Reshaping a nanobody against acyl carrier protein

The target, an acyl carrier protein from Bacillota: MVLEKVIELLAEYKECDSSEIKADSTFDELELDSLDTVDLLMSFEDEFNVQLEMSEEIKTVADIVAVIEKQLA

The starting nanobody: QVQLVESGGGLVQAGGSLRLSCTASGYIDGIYIMAWYRQAPGKERELVAAIRSEGSTYYADSVKGRFTISRDNTKNTVSLQMDSLKPEDTAVYYCNAAQKGEYFSERRNFWGQGTQVTVSS

Backbone model:
Amino acid sequence: MVLEKVIELLAEYKECDSSEIKADSTFDELELDSLDTVDLLMSFEDEFNVQLEMSEEIKTVADIVAVIEKQLA
Amino acid sequence: QVQLVESGGGLVQAGGSLRLSCTASGYIDGIYIMAWYRQAPGKERELVAAIRSEGSTYYADSVKGRFTISRDNTKNTVSLQMDSLKPEDTAVYYCNAAQKGEYFSERRNFWGQGTQVTVSS
């Protein structure tokens, strides 16, 4: 549920097919710079009604999904 | 072809306030997010705050409740109100903007020259 929605939002942002994005995809592999990442985090905050912080420890799609799921728990 | 000019930096005592301003000029169509970053001597540049063209904001935890980012779309100006300043806020503050073309692949990123903020104890 969270993973599927995150992938959907990333695909919309990148203007690509959602099948190109996997849970283990890194933001570097998706060619997202730091300001892209901020913009996306704000979109995730709005979608899930949570507060997120940029962190060096968030490198993959799965990492951000884990943070969101923890906040929703 | 976007130029960002920062102003408002300076020397202030701890507990004081400063207001930074950043004005975008040139071919500004398509700018969708602007941000303030800072870099202290010997440290990596870090995001401080960001604001989208529609007004959504993001703040680093270290500045939440003390800093306020705002945007004046009629002047293409983004401001950072910095209150309750601490010595650890001492850094060069940089304005940053992202501009999107017709497609995501055409996006561009621009940086200002930086403005020094020094907070004395």

The site centres on a helical stretch of the target where hydrophobic Leu35, Val38 and Met42 lie among acidic Asp36, Asp39 and Asp46. Target Tyr13 and the loops around Asp33 and Met54 extend it. The nanobody meets this surface with its three binding loops, CDR1 to CDR3, and part of its framework. Numbering runs sequentially along each chain and follows no antibody scheme. All structures and binding outcomes here are computed, and none is measured.

Is Asn96Thr/Ala98Leu harmful or helpful? Helpful, the prediction suggests. Both positions are in CDR3: residue 96 still only grazes target Leu35, while residue 98 rests against it, and leucine plausibly covers it better than alanine. Binder Ile33 loses that same leucine, but binder Lys100 gains a salt bridge to target Asp39, and binder Arg107 reaches target Tyr13. Both changes carry forward in the current lead.

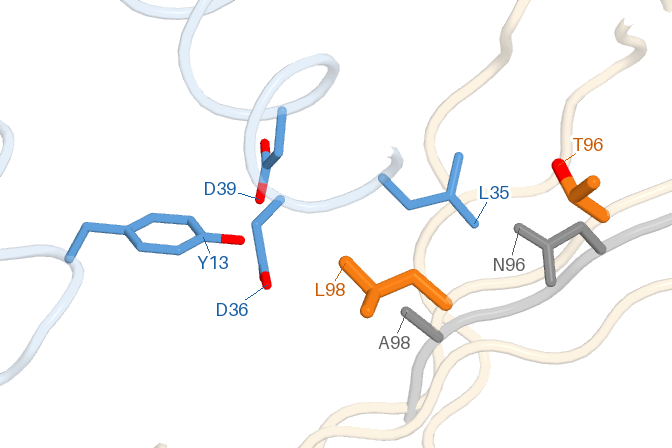
Ala98Leu and Asn96Thr, with old side chains gray, new ones orange, and target Tyr13, Leu35, Asp36 and Asp39 blue. These views use one predicted model apiece and draw its polar contacts as dashes; the text goes by what most predictions agree on, which may be fewer bonds.

Does predicted binding rise after Ala35Tyr/Leu98Arg? No, it falls. The CDR1 tyrosine reaches target Leu35, Val38 and Asp39, where alanine made little contact, but the arginine leaves target Leu35 for Met42 and Ser43. The nanobody shifts and its Lys100 salt bridge breaks, so the new contacts may come at the expense of the overall fit.

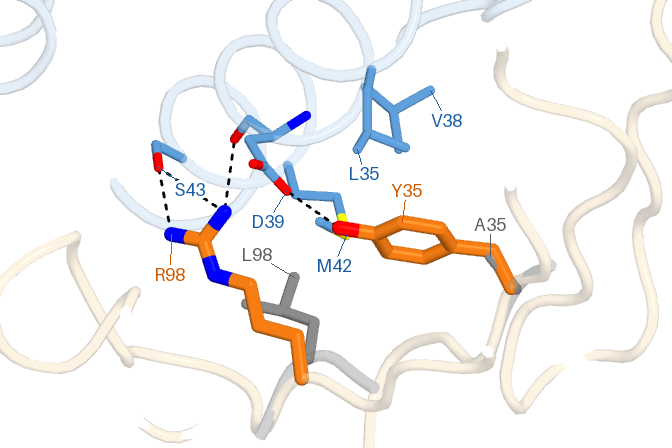
Leu98Arg and Ala35Tyr near target Leu35, Asp39 and Met42, with the old binder superimposed on the new pose.

After Leu98Phe/Asn109Arg, does modelled binding go down? Yes, it does. In the current lead, both CDR3 residues touch target Leu35, and the asparagine hydrogen-bonds to target Asp33. Larger side chains may crowd this spot, but the variant cannot be placed reliably, so its contacts are unknown.

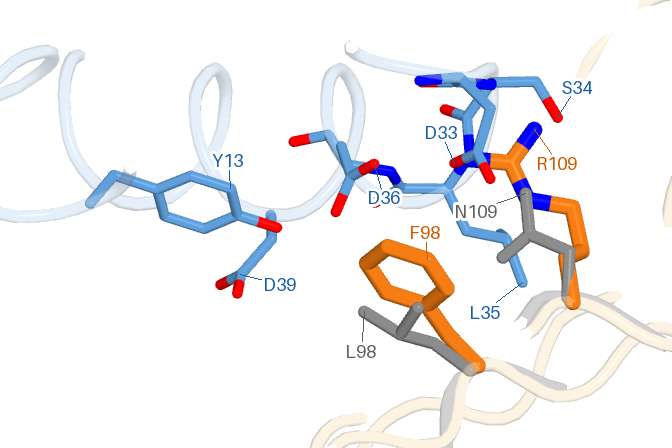
Asn109Arg and Leu98Phe, overlaid on the earlier pose beside target Asp33 and Leu35.

Is there any binding penalty from Tyr32His/Ala50Leu/Tyr58Phe? Yes, one is predicted. Binder Tyr32 in CDR1 lies against target Asp39, while in CDR2, Ala50 skims target Val38 and Tyr58 hydrogen-bonds to the backbone of target Met54. Phenylalanine lacks the hydroxyl for that bond, a possible cost that no dependable structure confirms.

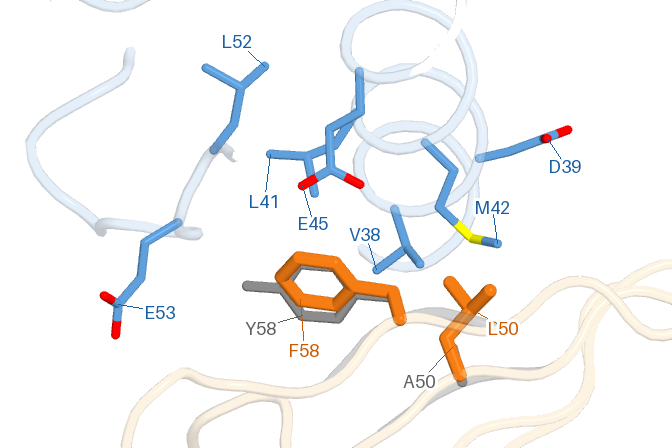
Tyr58Phe and Ala50Leu, overlaid on the earlier pose near target Val38, Leu41 and Met42.

What does Ile33His/Ser56Trp/Thr57Met do to binding? It impairs it severely in the prediction. Binder Ile33 in CDR1 leans on target Asp39, and the two CDR2 residues only brush target Met42. Added polarity or bulk could be responsible, but the new arrangement is uncertain.

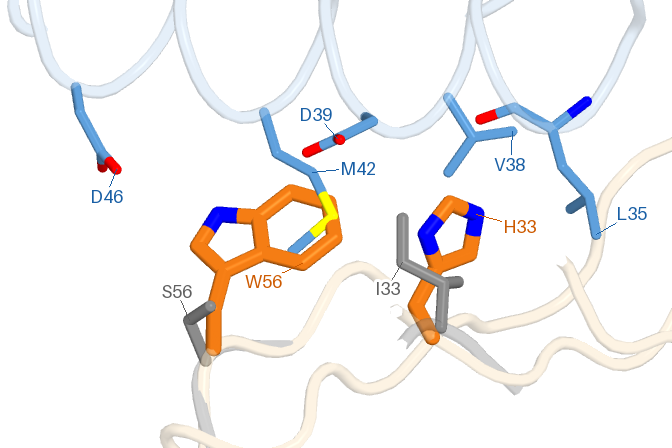
Ser56Trp and Ile33His, set on the earlier pose with target Asp39 and Met42.

Is the Arg52Ile/Tyr103Phe variant worse at binding than the current lead? Yes, it is computed to be worse. Binder Arg52 in CDR2 forms salt bridges with target Asp39 and Asp46 and a hydrogen bond with Ser43, whereas Tyr103 in CDR3 hardly reaches target Glu15. No trustworthy pose emerges, though the lost charge seems the likelier cause.

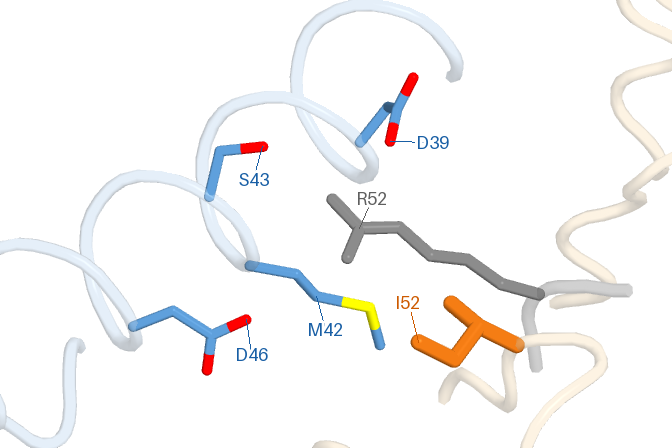
Arg52Ile beside target Asp39, Met42, Ser43 and Asp46.

Does Arg52Phe/Thr57Ser/Thr96Ile help or harm? It appears to harm predicted binding greatly. Both binder threonines are marginal contacts, near target Met42 and Leu35 respectively. The variant's placement is unresolved, but a phenyl ring cannot replace arginine's salt bridges, which probably contributes.

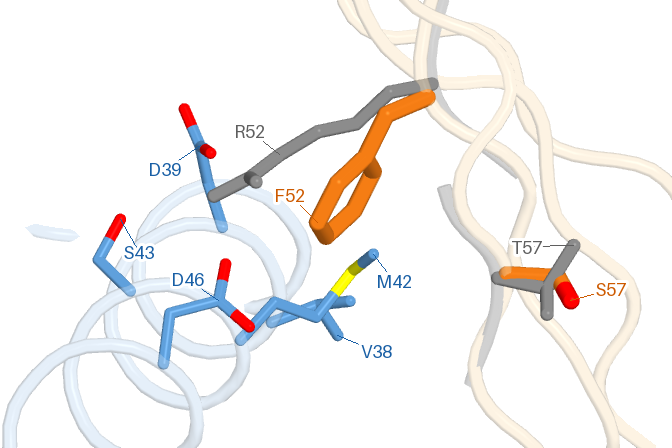
Arg52Phe and Thr57Ser, overlaid on the earlier pose near target Asp39, Met42 and Asp46.

Is binding expected to rise with Ala97Ser/Leu98Val/Phe104Trp? No, it drops. In the current lead's CDR3, Phe104 nestles against target Tyr13, Lys14 and Leu32, Leu98 covers target Leu35, and Ala97 contributes little contact. Tryptophan may be too large or valine too short; without a reliable structure, both remain guesses.

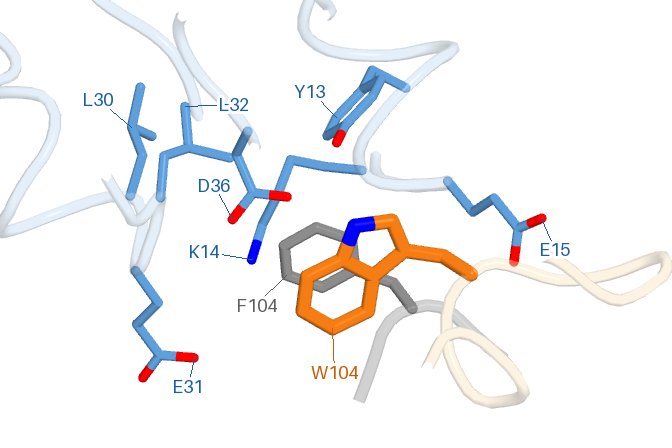
Phe104Trp among target Tyr13, Lys14, Glu15 and Leu32.

Does Leu98Val/Phe104His/Asn109Asp send computed binding down? Yes, it goes down. The changes shorten the side chain on target Leu35, make the ring beside target Tyr13 polar, and turn the partner of target Asp33 into an acid. Charge repulsion is plausible, although the new contacts cannot be established.

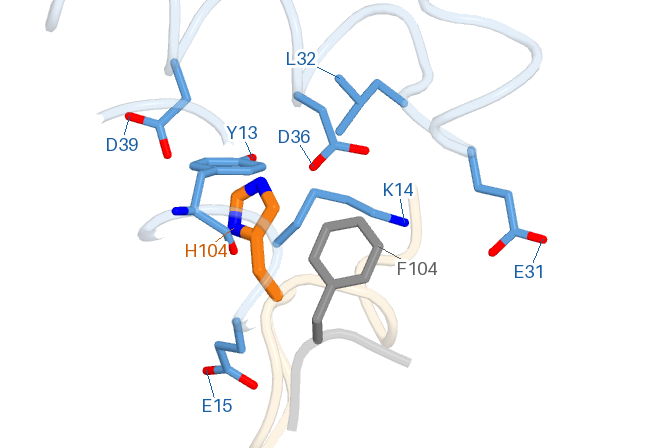
Phe104His, set on the earlier pose beside target Tyr13, Lys14 and Leu32.

Does Arg52Tyr/Leu98Ile/Phe104Ser carry a penalty? Yes, a heavy one is predicted. The binder gives up its charge facing target Asp39 and Asp46 and its ring against target Tyr13, while reshaping the side chain on target Leu35. No pose is convincing, perhaps because separate anchors weaken together.

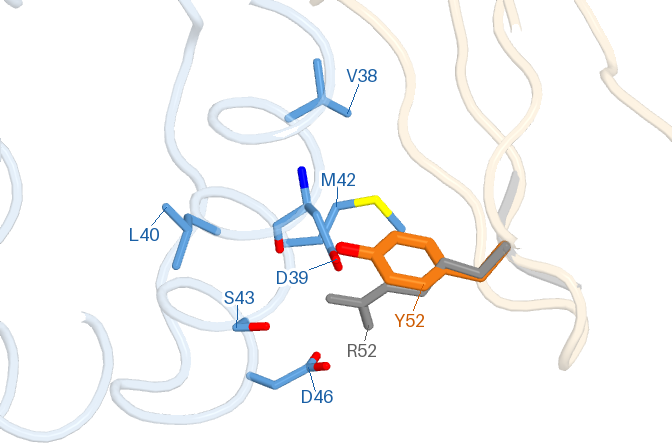
Arg52Tyr, overlaid on the earlier pose with target Asp39, Ser43 and Asp46.

How does Tyr58Asn/Leu98Ile/Tyr103Thr affect modelled binding? It impairs it. Binder residue 58 keeps target Met42 but trades Leu41 and the Met54 backbone for hydrogen bonds to Glu45 and the Leu52 backbone. The other two positions keep their contacts. Binder Lys100 loses its salt bridge and binder Glu54 approaches target Asp46, so the new bonds may not repay the lost packing and poorer charge pairing.

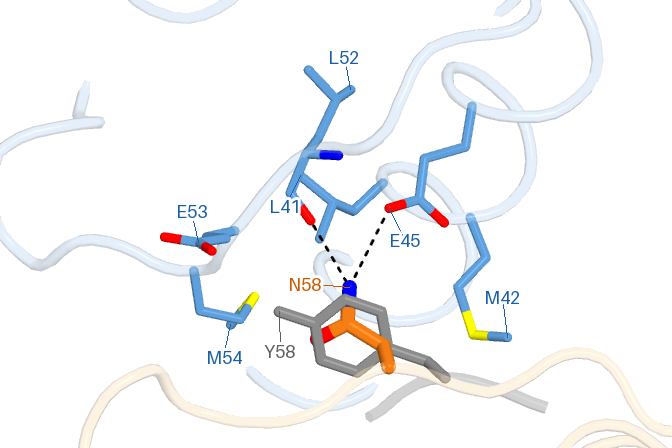
Tyr58Asn with target Leu41, Met42, Glu45, Leu52 and Met54.

Does Tyr58Asp/Phe104Met/Arg107His bind worse than the current lead? Yes, far worse by prediction. Binder Arg107 in CDR3 pairs with target Asp36 and Asp39 and touches Tyr13, while the two aromatic rings cover target Met42 and Leu32 respectively. Removing both rings and making the binder more negative probably suits this acidic site poorly, though the geometry is unsettled.

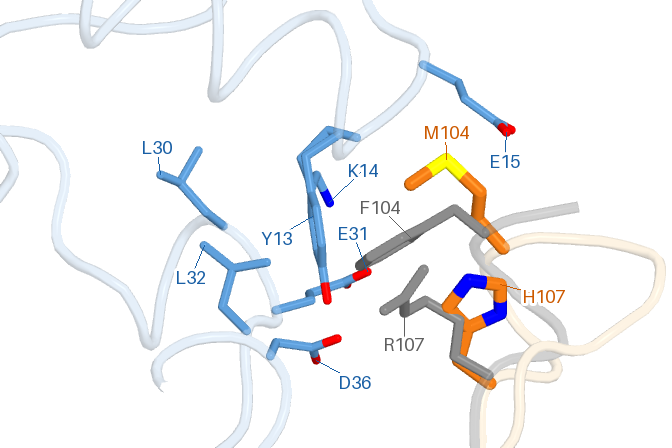
Phe104Met and Arg107His, set on the earlier pose near target Tyr13, Leu32 and Asp36.

Is Arg52Tyr/Glu102Pro/Arg107Asn helpful or harmful? Very harmful, according to the calculation. Both arginines facing the target's aspartates disappear, and proline may constrain CDR3 at a position that only skirts target Glu15. No reliable complex is available to show what happens.

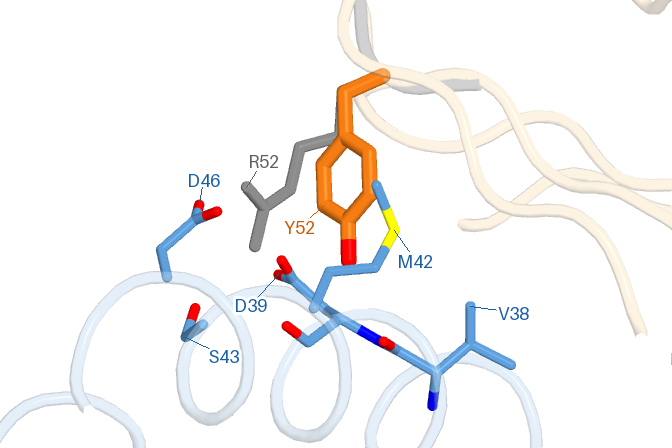
Arg52Tyr, superimposed on the earlier pose beside target Asp39, Met42 and Asp46.

Does predicted binding rise after Ile33Leu/Tyr103Gly/Asn109Ser? Yes, it rises sharply. Binder Leu33 touches target Val38 as well as Asp39. Serine keeps the hydrogen bond to target Asp33 while releasing Leu35, and glycine, like tyrosine, scarcely meets target Glu15. Framework Asp61 also gains a backbone hydrogen bond to target Glu53. A snugger fit may explain the gain, but no single change can be credited. All three enter the current lead.

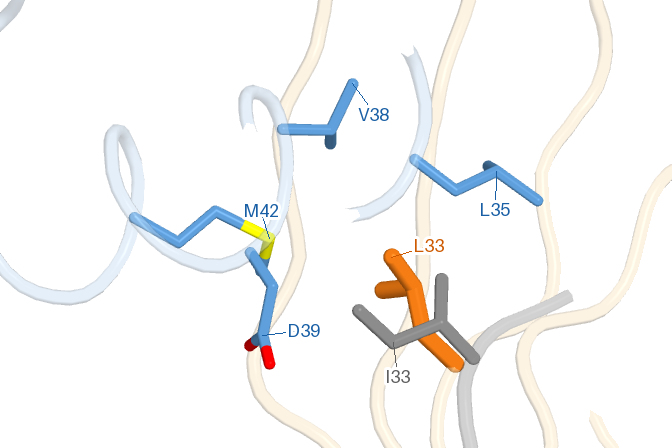
Ile33Leu beside target Leu35, Val38, Asp39 and Met42.

With Ala35Leu/Leu98Met/Arg107Met, is binding expected to go down? Yes, a long way. The binder's new leucine meets target Leu35 and Val38, and its Met98 stays on target Leu35. However, binder Met107 keeps only the packing on target Tyr13, losing the hydrogen bond and salt bridges. Binder Leu33 also slips off target Val38, and framework Leu47 off target Met54. These losses seem to outweigh the added contacts.

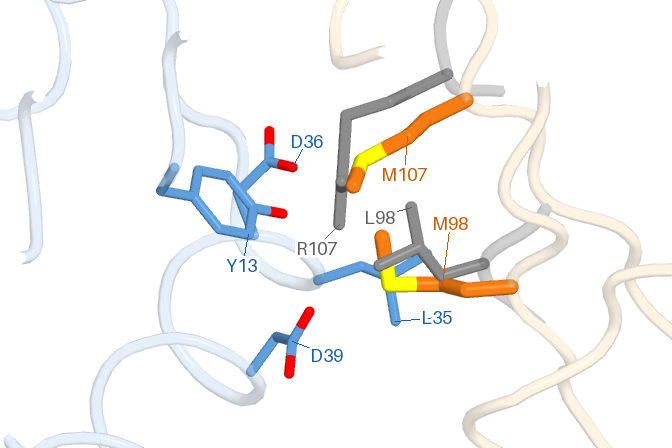
Arg107Met and Leu98Met with target Tyr13, Leu35, Asp36 and Asp39.

Is there a binding cost to Thr96Ser/Lys100Leu/Glu106Gly? None; a gain is predicted. Serine touches target Leu35 as threonine does. Binder Lys100 by now only grazes target Asp39, and neither its replacement nor either residue at 106 holds a lasting contact. Binder Tyr37 gains target Leu35, while binder Tyr32 leaves target Asp39. The contacts do not clearly explain the improvement. All three CDR3 changes join the current lead.

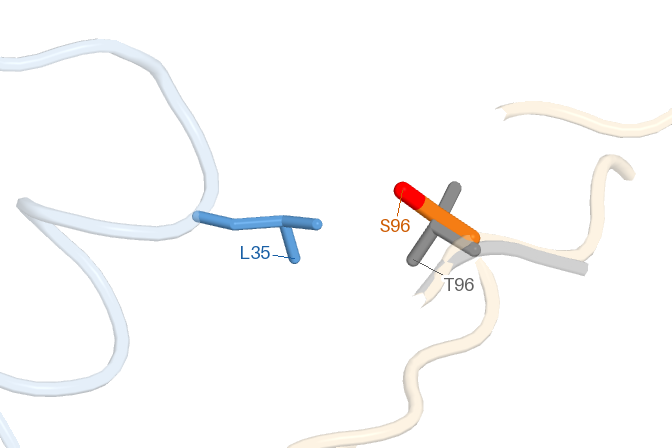
Thr96Ser next to target Leu35.

What is the effect of Leu33Ile/Gly103Pro/Ser109Leu? It greatly impairs computed binding. Position 33 reverts to the residue that earlier lacked packing on target Val38, proline stiffens CDR3, and leucine cannot make serine's hydrogen bond to target Asp33. Any of these could matter, and the variant has no well-defined placement.

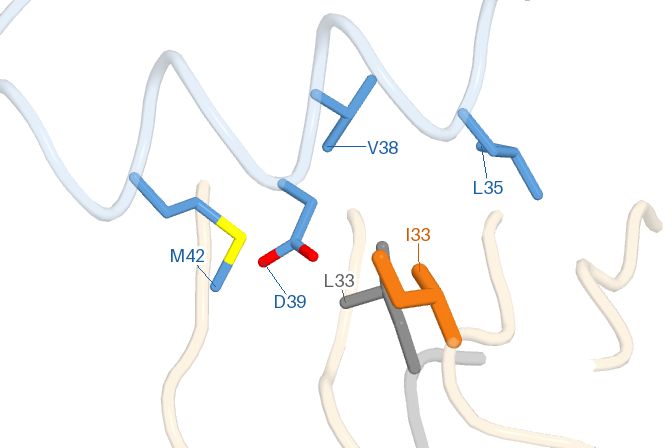
Leu33Ile near target Leu35, Val38, Asp39 and Met42.

Is Tyr58Thr/Ala97Tyr a weaker binder than the current lead? Yes, it is predicted to be much weaker. Threonine is probably too short to span target Leu41, Met42 and the Met54 backbone as tyrosine does, and position 97, barely in reach of target Leu35, may lack room for a ring. The structure is too uncertain to tell.

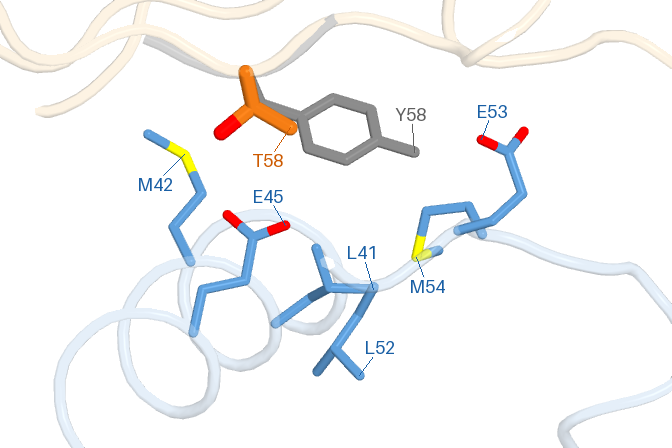
Tyr58Thr, overlaid on the earlier pose with target Leu41, Met42 and Met54.

Is Phe104Val/Arg107Phe harmful or helpful? Strongly harmful, the prediction suggests. Both original binder residues lie against target Tyr13, and the arginine also hydrogen-bonds to it. Valine offers less surface and phenylalanine no side-chain donor, which may explain the result, although no firm pose supports this.

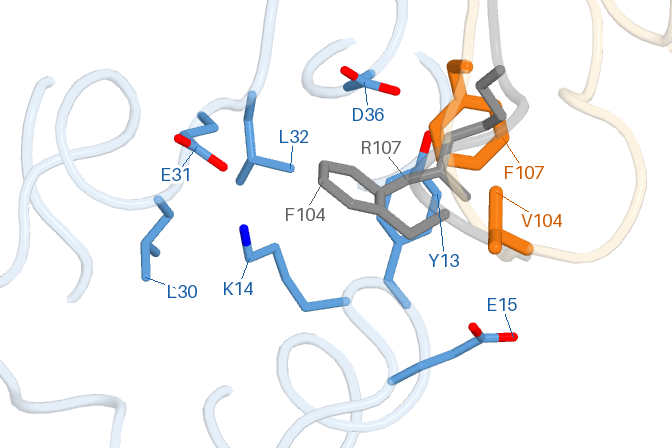
Arg107Phe and Phe104Val, set on the earlier pose near target Tyr13, Lys14 and Leu32.

The best design overall carries Ile33Leu/Asn96Ser/Ala98Leu/Lys100Leu/Tyr103Gly/Glu106Gly/Asn109Ser. It is predicted to bind far better than the start, with a confidently modelled interface.

Its sequence is: QVQLVESGGGLVQAGGSLRLSCTASGYIDGIYLMAWYRQAPGKERELVAAIRSEGSTYYADSVKGRFTISRDNTKNTVSLQMDSLKPEDTAVYYCSALQLGEGFSGRRSFWGQGTQVTVSS

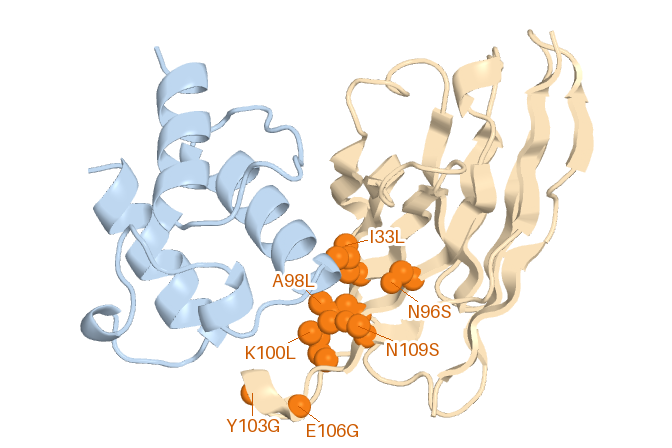
The whole final complex, with the target pale blue, the binder pale orange, and side chains that differ from the start as orange spheres.

The predictions favor a binder that covers the target's hydrophobic patch and offers polar partners around it. That means leucines at binder positions 33 and 98 for target Val38 and Leu35, supported by framework Tyr37 and Leu47. They favor keeping binder Arg52 for target Asp39 and Asp46, and binder Tyr58 for both packing on target Met42 and bonding to the Met54 backbone. In CDR3, they favor Phe104 and Arg107 against target Tyr13, and a small, neutral hydrogen-bonding residue at 109 for target Asp33.

The changes to avoid are those that replace these arginines and aromatic rings, enlarge binder Ala35, or put charge or bulk at position 109. Every variant combines several changes, so these preferences are inferred from patterns across variants, with no position tested alone.